# Designing a minibinder against a barn swallow RNase H-like domain protein

The target is the reverse transcriptase/retrotransposon-derived protein RNase H-like domain-containing protein of Hirundo rustica rustica.

Target sequence: MDGGRFPTEVINKIIAMSPPTSKKETQAFLGAIGFWRMHIPEYSQIVSPLYLVTCKKNDFHWGPEQQQAFAQIKQEIAHAVALGPVRTDQR

Starting binder: GKEEDFEDLKFLKKELKEIKKELKIAKAEADSERKKKEVKSYESDIKTLKDALEDIKEDVEQGEESEEDIMQDLEFVEKEQKDLRNAIKALKQ

Co-folded model of the target and the binder:
Amino acid sequence: MDGGRFPTEVINKIIAMSPPTSKKETQAFLGAIGFWRMHIPEYSQIVSPLYLVTCKKNDFHWGPEQQQAFAQIKQEIAHAVALGPVRTDQR
Amino acid sequence: GKEEDFEDLKFLKKELKEIKKELKIAKAEADSERKKKEVKSYESDIKTLKDALEDIKEDVEQGEESEEDIMQDLEFVEKEQKDLRNAIKALKQ
């Protein structure tokens, strides 16, 4: 299996994720999507509210800003897969 | 323990300084509005990671966090730095 491909299952899993319910889950989501940093313009501005959730000084908080960022980055990843050099693999 | 955590923090701080140097080179070479926007995004990411490392350092010093939570936070920062470094390399190509 070539390391330059993302399986369709991985993309679908990311898109299907429910909103994180903890700092740990938010870190896991951010880690899973980190590859797309180089494919999505203004990535850090889009995900900035999610990074605030992972800040140690903050209690976990999931509000409208987090939900909007979560939904938007999932949409941008779907666009990057459809348009860009990254393609899904059927493995 | 606490001594290993401080060594991990020292390593990640040094790595972040190297990433900042790499971004500075990419910034000087950015020849399109798209690349300039990406550089600004990555500068913001470096600040976020620097703040995260300082937060972890304070938790290690205070001793109120479990070792598992500290290790998870260190691994999170390490992964983020790896992805950021790869993104900066792609920008220079």

None of these binders has been made or assayed, so all structures and binding effects are predictions.

## 1. S44L

S44L is computed to be favorable. The binder's Ser44, in its second helix, only grazes the target's Ser44, whereas leucine rests against both that serine and Gln45. The longer nonpolar side chain probably fills space left open beside this target helix. This variant becomes the current lead.

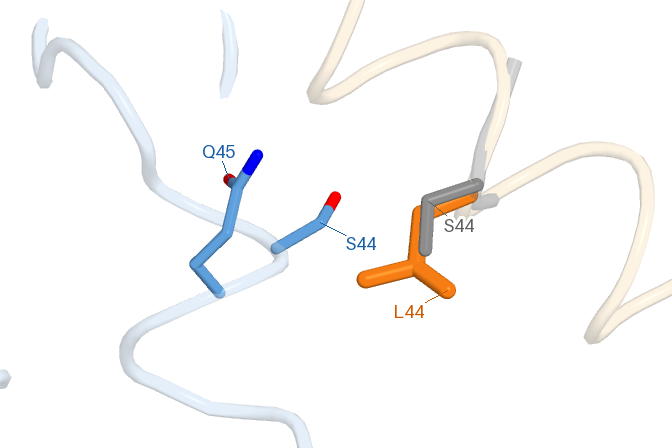
S44L near the target's Ser44 and Gln45, with the old side chain in gray, the new one in orange and target residues in blue. These views use one predicted model apiece and draw its polar contacts as dashes; the text counts only contacts that most of the models share.

## 2. Y42Q + D45Q

Computed binding goes down sharply with Y42Q + D45Q. In the lead's second helix, Tyr42 lies against the target's Arg37, while Asp45 forms a salt bridge to that arginine and a hydrogen bond to the target's Ser44. The variant loses both an aromatic ring and a negative charge beside Arg37, and it cannot be placed reliably on the target. Either swap could be responsible.

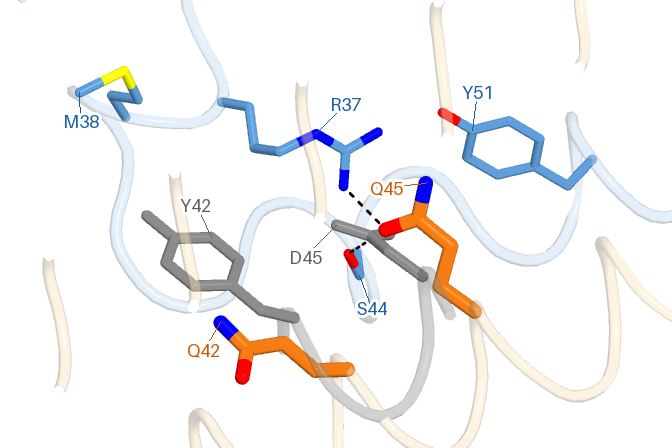
Y42Q + D45Q with the target's Arg37, Met38, Ser44 and Tyr51.

## 3. D45Q

On its own, D45Q is expected to reduce affinity greatly. The binder's Gln45 still touches the target's Arg37 and hydrogen-bonds to it, but the salt bridge and the bond to the target's Ser44 are gone. Glutamine is neutral and longer than aspartate, and this variant cannot tell us which difference matters. The lead keeps Asp45.

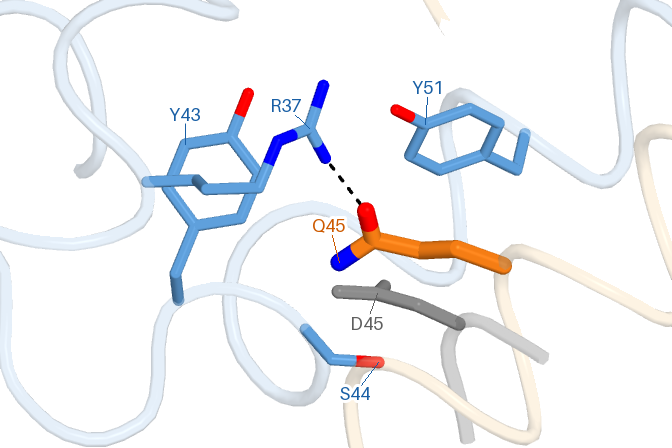
D45Q with the target's Arg37, Tyr43, Ser44 and Tyr51.

## 4. F76V + A90G

F76V + A90G is computed to be strongly unfavorable. Phe76, in the binder's third helix, nestles against the target's Gln27, Leu30 and Tyr51, while Ala90 only brushes Met38. No dependable binding arrangement emerges for the variant. Valine probably covers too little of the surface under the ring, though glycine could also loosen the helix.

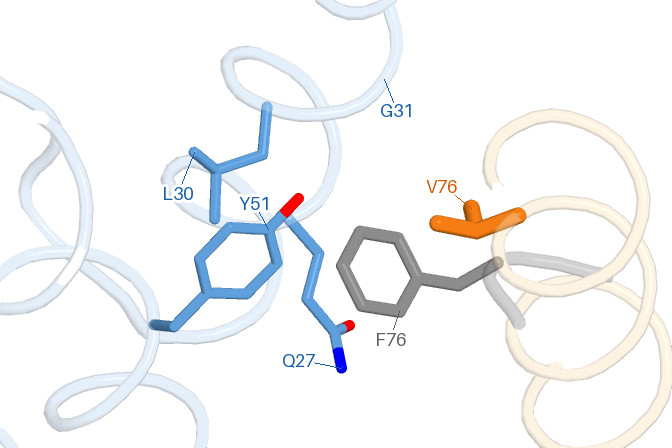
F76V with the target's Gln27, Leu30, Gly31 and Tyr51.

## 5. E65Y + F76T

With E65Y + F76T, computed binding goes down steeply. The binder's Glu65 sits in a loop and has no lasting contact with the target, so suspicion falls on Phe76. Small, polar threonine seems a poor partner for the target's Leu30 and Tyr51. The modelled complex is too uncertain to confirm this, and the loop swap may contribute.

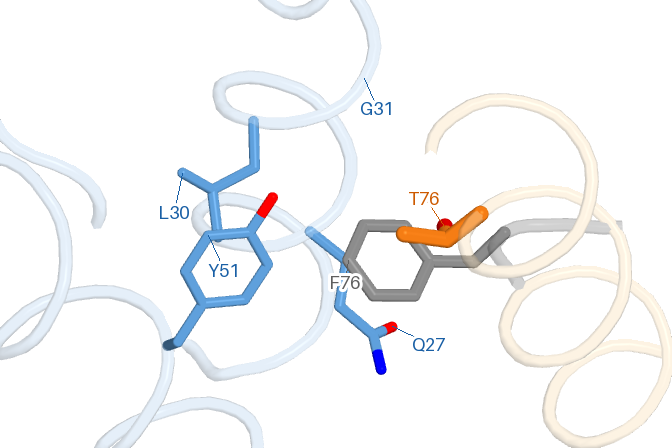
F76T with the target's Gln27, Leu30, Gly31 and Tyr51.

## 6. S41L + D55L

S41L + D55L is expected to reduce affinity by a wide margin. In the binder's second helix, Ser41 hydrogen-bonds to the target's Ser44 and Gln45, and Asp55 lightly touches Cys55 and Lys57. The variant finds no convincing fit. Leucine lacks serine's hydroxyl and may crowd a close polar contact, although the two swaps cannot be judged separately.

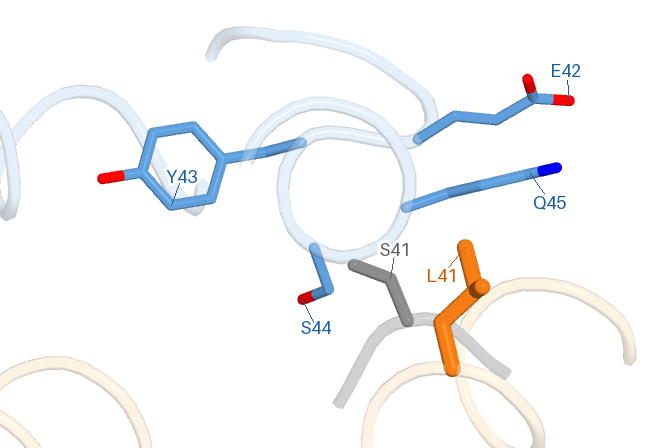
S41L with the target's Glu42, Tyr43, Ser44 and Gln45.

## 7. L44I

L44I leaves computed binding essentially unchanged. Isoleucine meets the target's Ser44 and Gln45 just as leucine does, suggesting that this spot accepts nonpolar bulk in either shape. The binder's Asp59 also settles against the target's Lys56, without evident benefit. Leu44 stays.

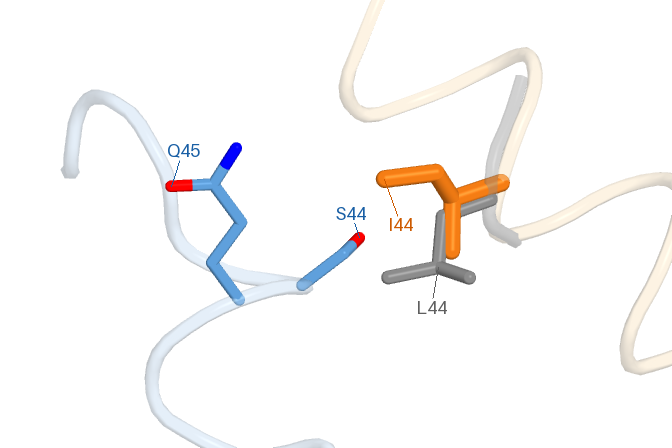
L44I with the target's Ser44 and Gln45.

## 8. Y42Q + D45K

The pair Y42Q + D45K is computed to be highly unfavorable. The binder again gives up the Tyr42 ring beside the target's Arg37, and a positive lysine replaces the aspartate paired with that arginine. Charge repulsion is plausible, but the variant's position on the target is uncertain and neither swap is isolated.

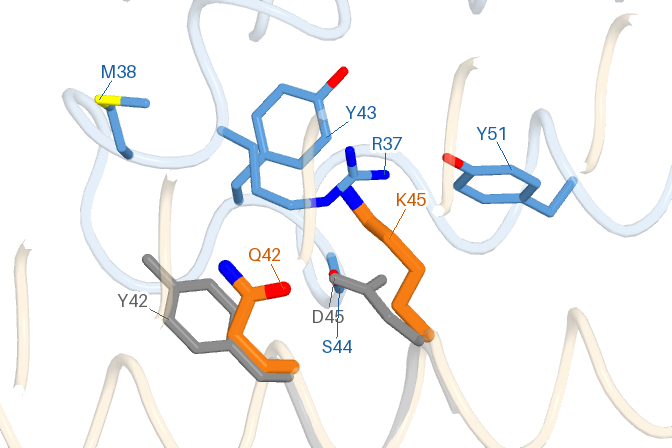
Y42Q + D45K laid onto the earlier design's pose, with the target's Arg37, Met38, Tyr43, Ser44 and Tyr51.

## 9. E38L + A52K

Computed binding goes up with E38L + A52K. Neither original residue, both in the binder's second helix, holds a steady contact. Now Leu38 leans on Pro41 in a target loop, and Lys52 hydrogen-bonds to the target's Gln27. The binder's Arg34 and Lys37 also close in on Pro41, while Asp45 loses its packing against the target's Arg37 but keeps the salt bridge.

Leucine suits proline's nonpolar ring, and lysine can reach a polar partner that alanine cannot, so either may help. Both swaps enter the current lead.

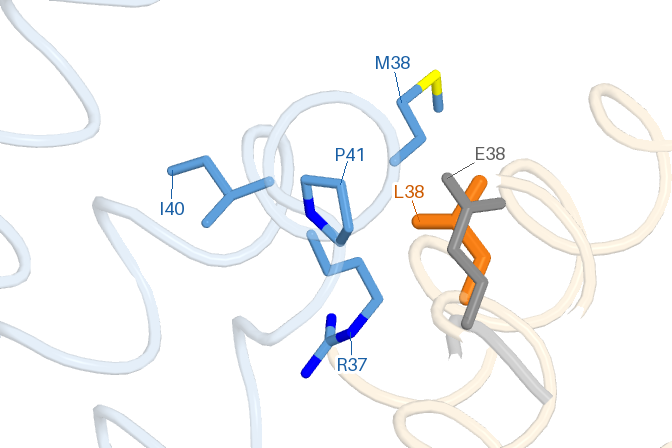
E38L with the target's Arg37, Met38, Ile40 and Pro41.

## 10. K37N + F76Q

K37N + F76Q is expected to reduce affinity severely. In the lead, Lys37 lies along the target's Pro41, and Phe76 covers Gln27, Leu30, Gly31 and Tyr51. Both replacements offer less nonpolar surface, and no trustworthy complex results. Like valine and threonine, glutamine at binder position 76 accompanies a large predicted loss, which points to the ring even though it is never changed alone.

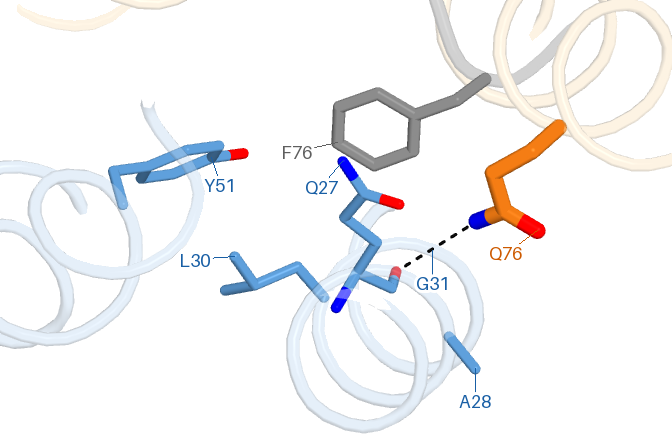
F76Q with the target's Gln27, Ala28, Leu30, Gly31 and Tyr51.

## 11. D45A

D45A is computed to be roughly neutral. The binder's Ala45 makes only glancing contact with the target's Arg37 and Ser44, giving up the salt bridge and the hydrogen bond. Those bonds therefore appear dispensable in this lead, and lost charge alone is a doubtful explanation for D45Q. The site may disfavor longer side chains, or the swaps adopted since then may compensate. Asp45 is retained.

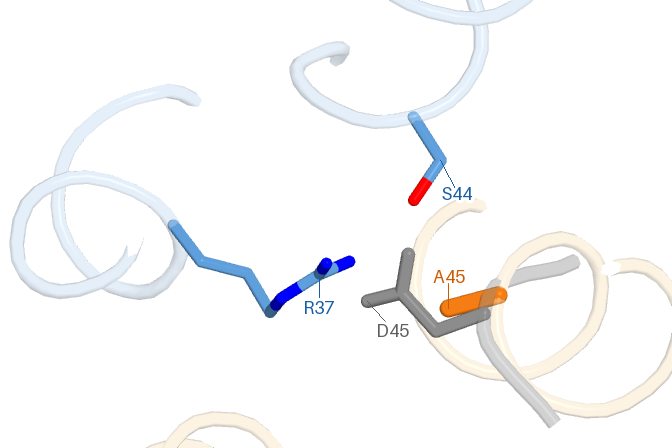
D45A with the target's Arg37 and Ser44.

## 12. T48I

Computed binding holds about level with T48I. At this position in the binder's second helix, threonine and isoleucine both sit against the target's Tyr51, so their similar branched shapes may matter more than the hydroxyl. A new contact between the binder's Glu65 and the target's Lys56 brings no clear gain. The lead keeps Thr48.

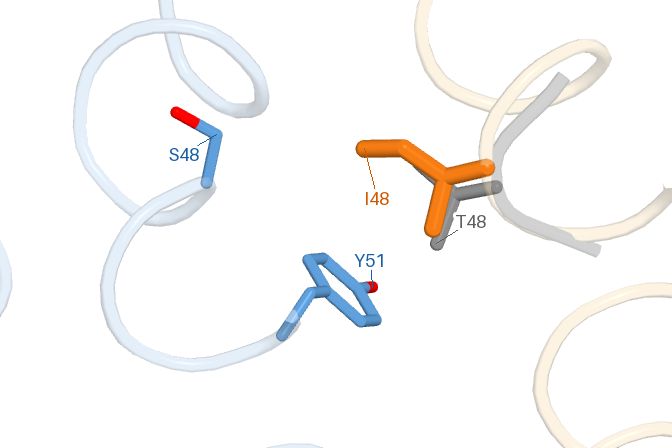
T48I with the target's Ser48 and Tyr51.

## 13. K40Y + D73K

K40Y + D73K is expected to enhance affinity. In the binder's second helix, Lys40 scarcely reaches the target's Gln45, whereas tyrosine lies against it. In the third helix, Asp73 has a salt bridge to the target's Lys24 and a hydrogen bond to Gln27, but its lysine replacement merely skims Gln27.

Elsewhere, the binder's Lys52 shifts its hydrogen bond from the target's Gln27 to Thr54. The binder's Glu58 moves against the target's Lys56, and Gln62 hydrogen-bonds to that lysine. The broad tyrosine ring and these rearrangements may outweigh the lost bonds, but neither swap can take sole credit. This variant becomes the current lead.

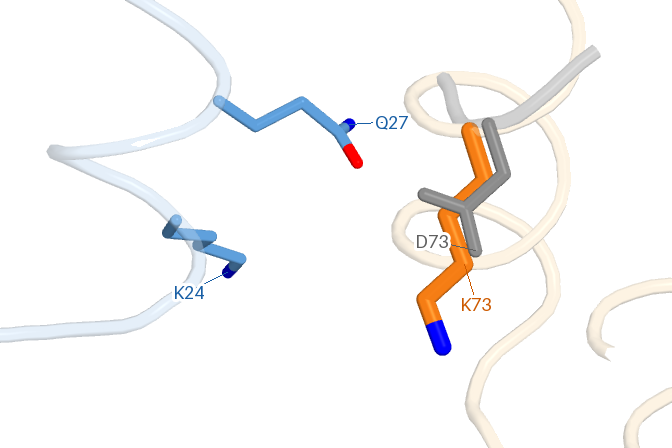
D73K with the target's Lys24 and Gln27.

## 14. L38Q

L38Q is expected to have little effect on affinity. Glutamine preserves the contact with the target's Pro41 and adds a hydrogen bond to the backbone of Met38. The binder's Lys37 also pairs with the target's Glu42, and Leu84 meets the target's Arg37. These additions may simply offset the cost of taking polar groups out of water. Leu38 stays.

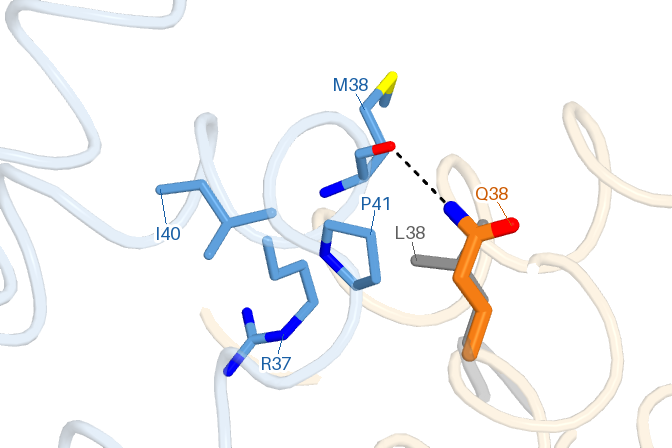
L38Q with the target's Arg37, Met38, Ile40 and Pro41.

## 15. Y42F + A87I

Computed binding goes down markedly with Y42F + A87I. In the lead, Tyr42 flanks the target's Arg37, and Ala87, in the third helix, tucks against Arg37 and Met38. The variant has no well-defined placement. Phenylalanine keeps the ring, so crowding by isoleucine is a reasonable guess, but the missing tyrosine hydroxyl could also matter.

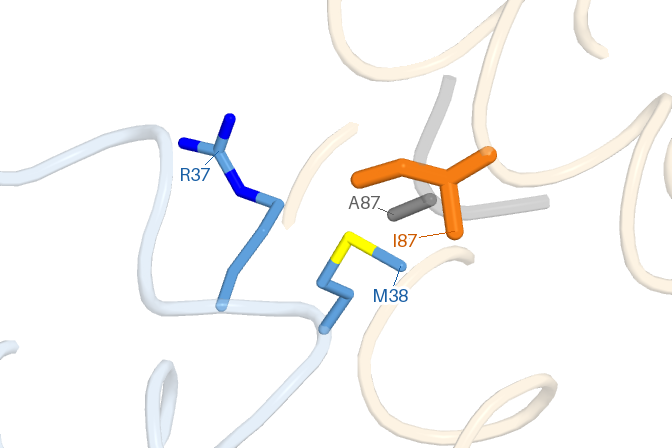
A87I with the target's Arg37 and Met38.

## 16. A87E + A90V

A87E + A90V is computed to be very unfavorable. The swaps enlarge binder alanines that face the target's Met38, with Ala87 fitting closely and Ala90 only just reaching it. Glutamate might seem a good partner for the target's nearby Arg37, yet no credible complex forms. Room at position 87 may be limited, though Val90 could share the blame. Both alanines remain.

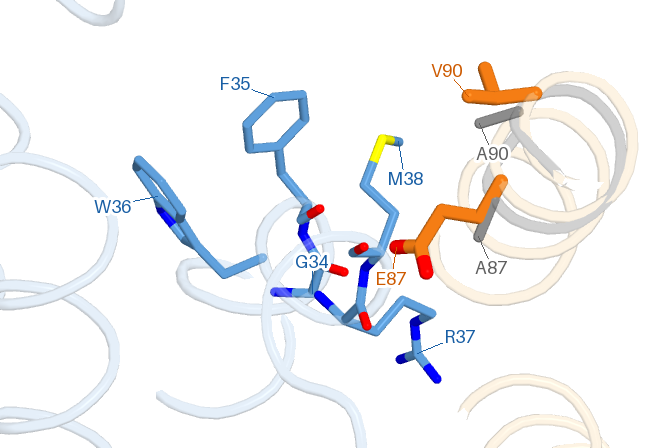
A87E + A90V laid onto the earlier design's pose, with the target's Gly34, Phe35, Trp36, Arg37 and Met38.

## The resulting design

The best design is variant 13, which carries E38L + K40Y + S44L + A52K + D73K. Its predicted binding is far better than that of the starting binder, and its interface is modelled with confidence.

Final binder: GKEEDFEDLKFLKKELKEIKKELKIAKAEADSERKKKLVYSYELDIKTLKDKLEDIKEDVEQGEESEEDIMQKLEFVEKEQKDLRNAIKALKQ

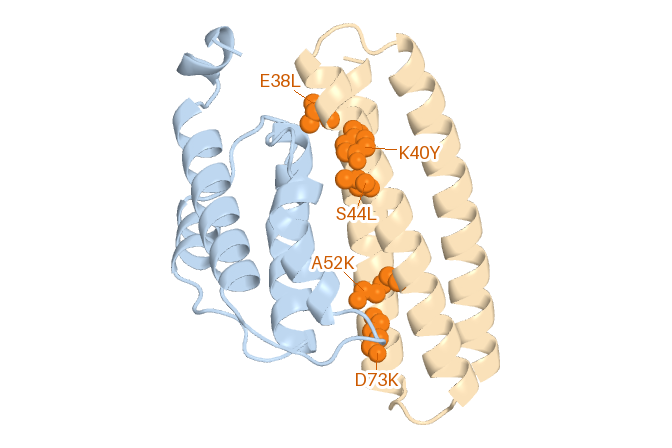
The whole final complex, with the target in pale blue, the binder in pale orange and side chains that differ from the start as orange spheres.

## What this target wants

On the binder's third helix, the predictions favor a large aromatic residue at 76, over the target's Leu30 and Tyr51, and a small one at 87, against Arg37 and Met38. On the second helix, they favor keeping the small, polar Ser41 near the target's Ser44 and the Tyr42 ring beside Arg37. All four preferences are inferred from paired swaps.

The best-isolated predicted gain comes from nonpolar bulk at binder position 44, where leucine and isoleucine serve about equally. Favorable pairs also supply Leu38 against the target's Pro41, where glutamine does as well, Tyr40 against Gln45, and Lys52 reaching Thr54, along with Lys73.

In the final model, acidic binder residues meet the target's positive charges: Asp45 and Glu80 pair with Arg37, Asp59 with Lys56, and Asp69 with Lys24. Not every salt bridge appears necessary, since position 45 tolerates alanine. The predictions argue against glutamine at 45 and, less directly, against lysine there, shrinking Phe76, replacing Tyr42, or enlarging Ser41 or Ala87.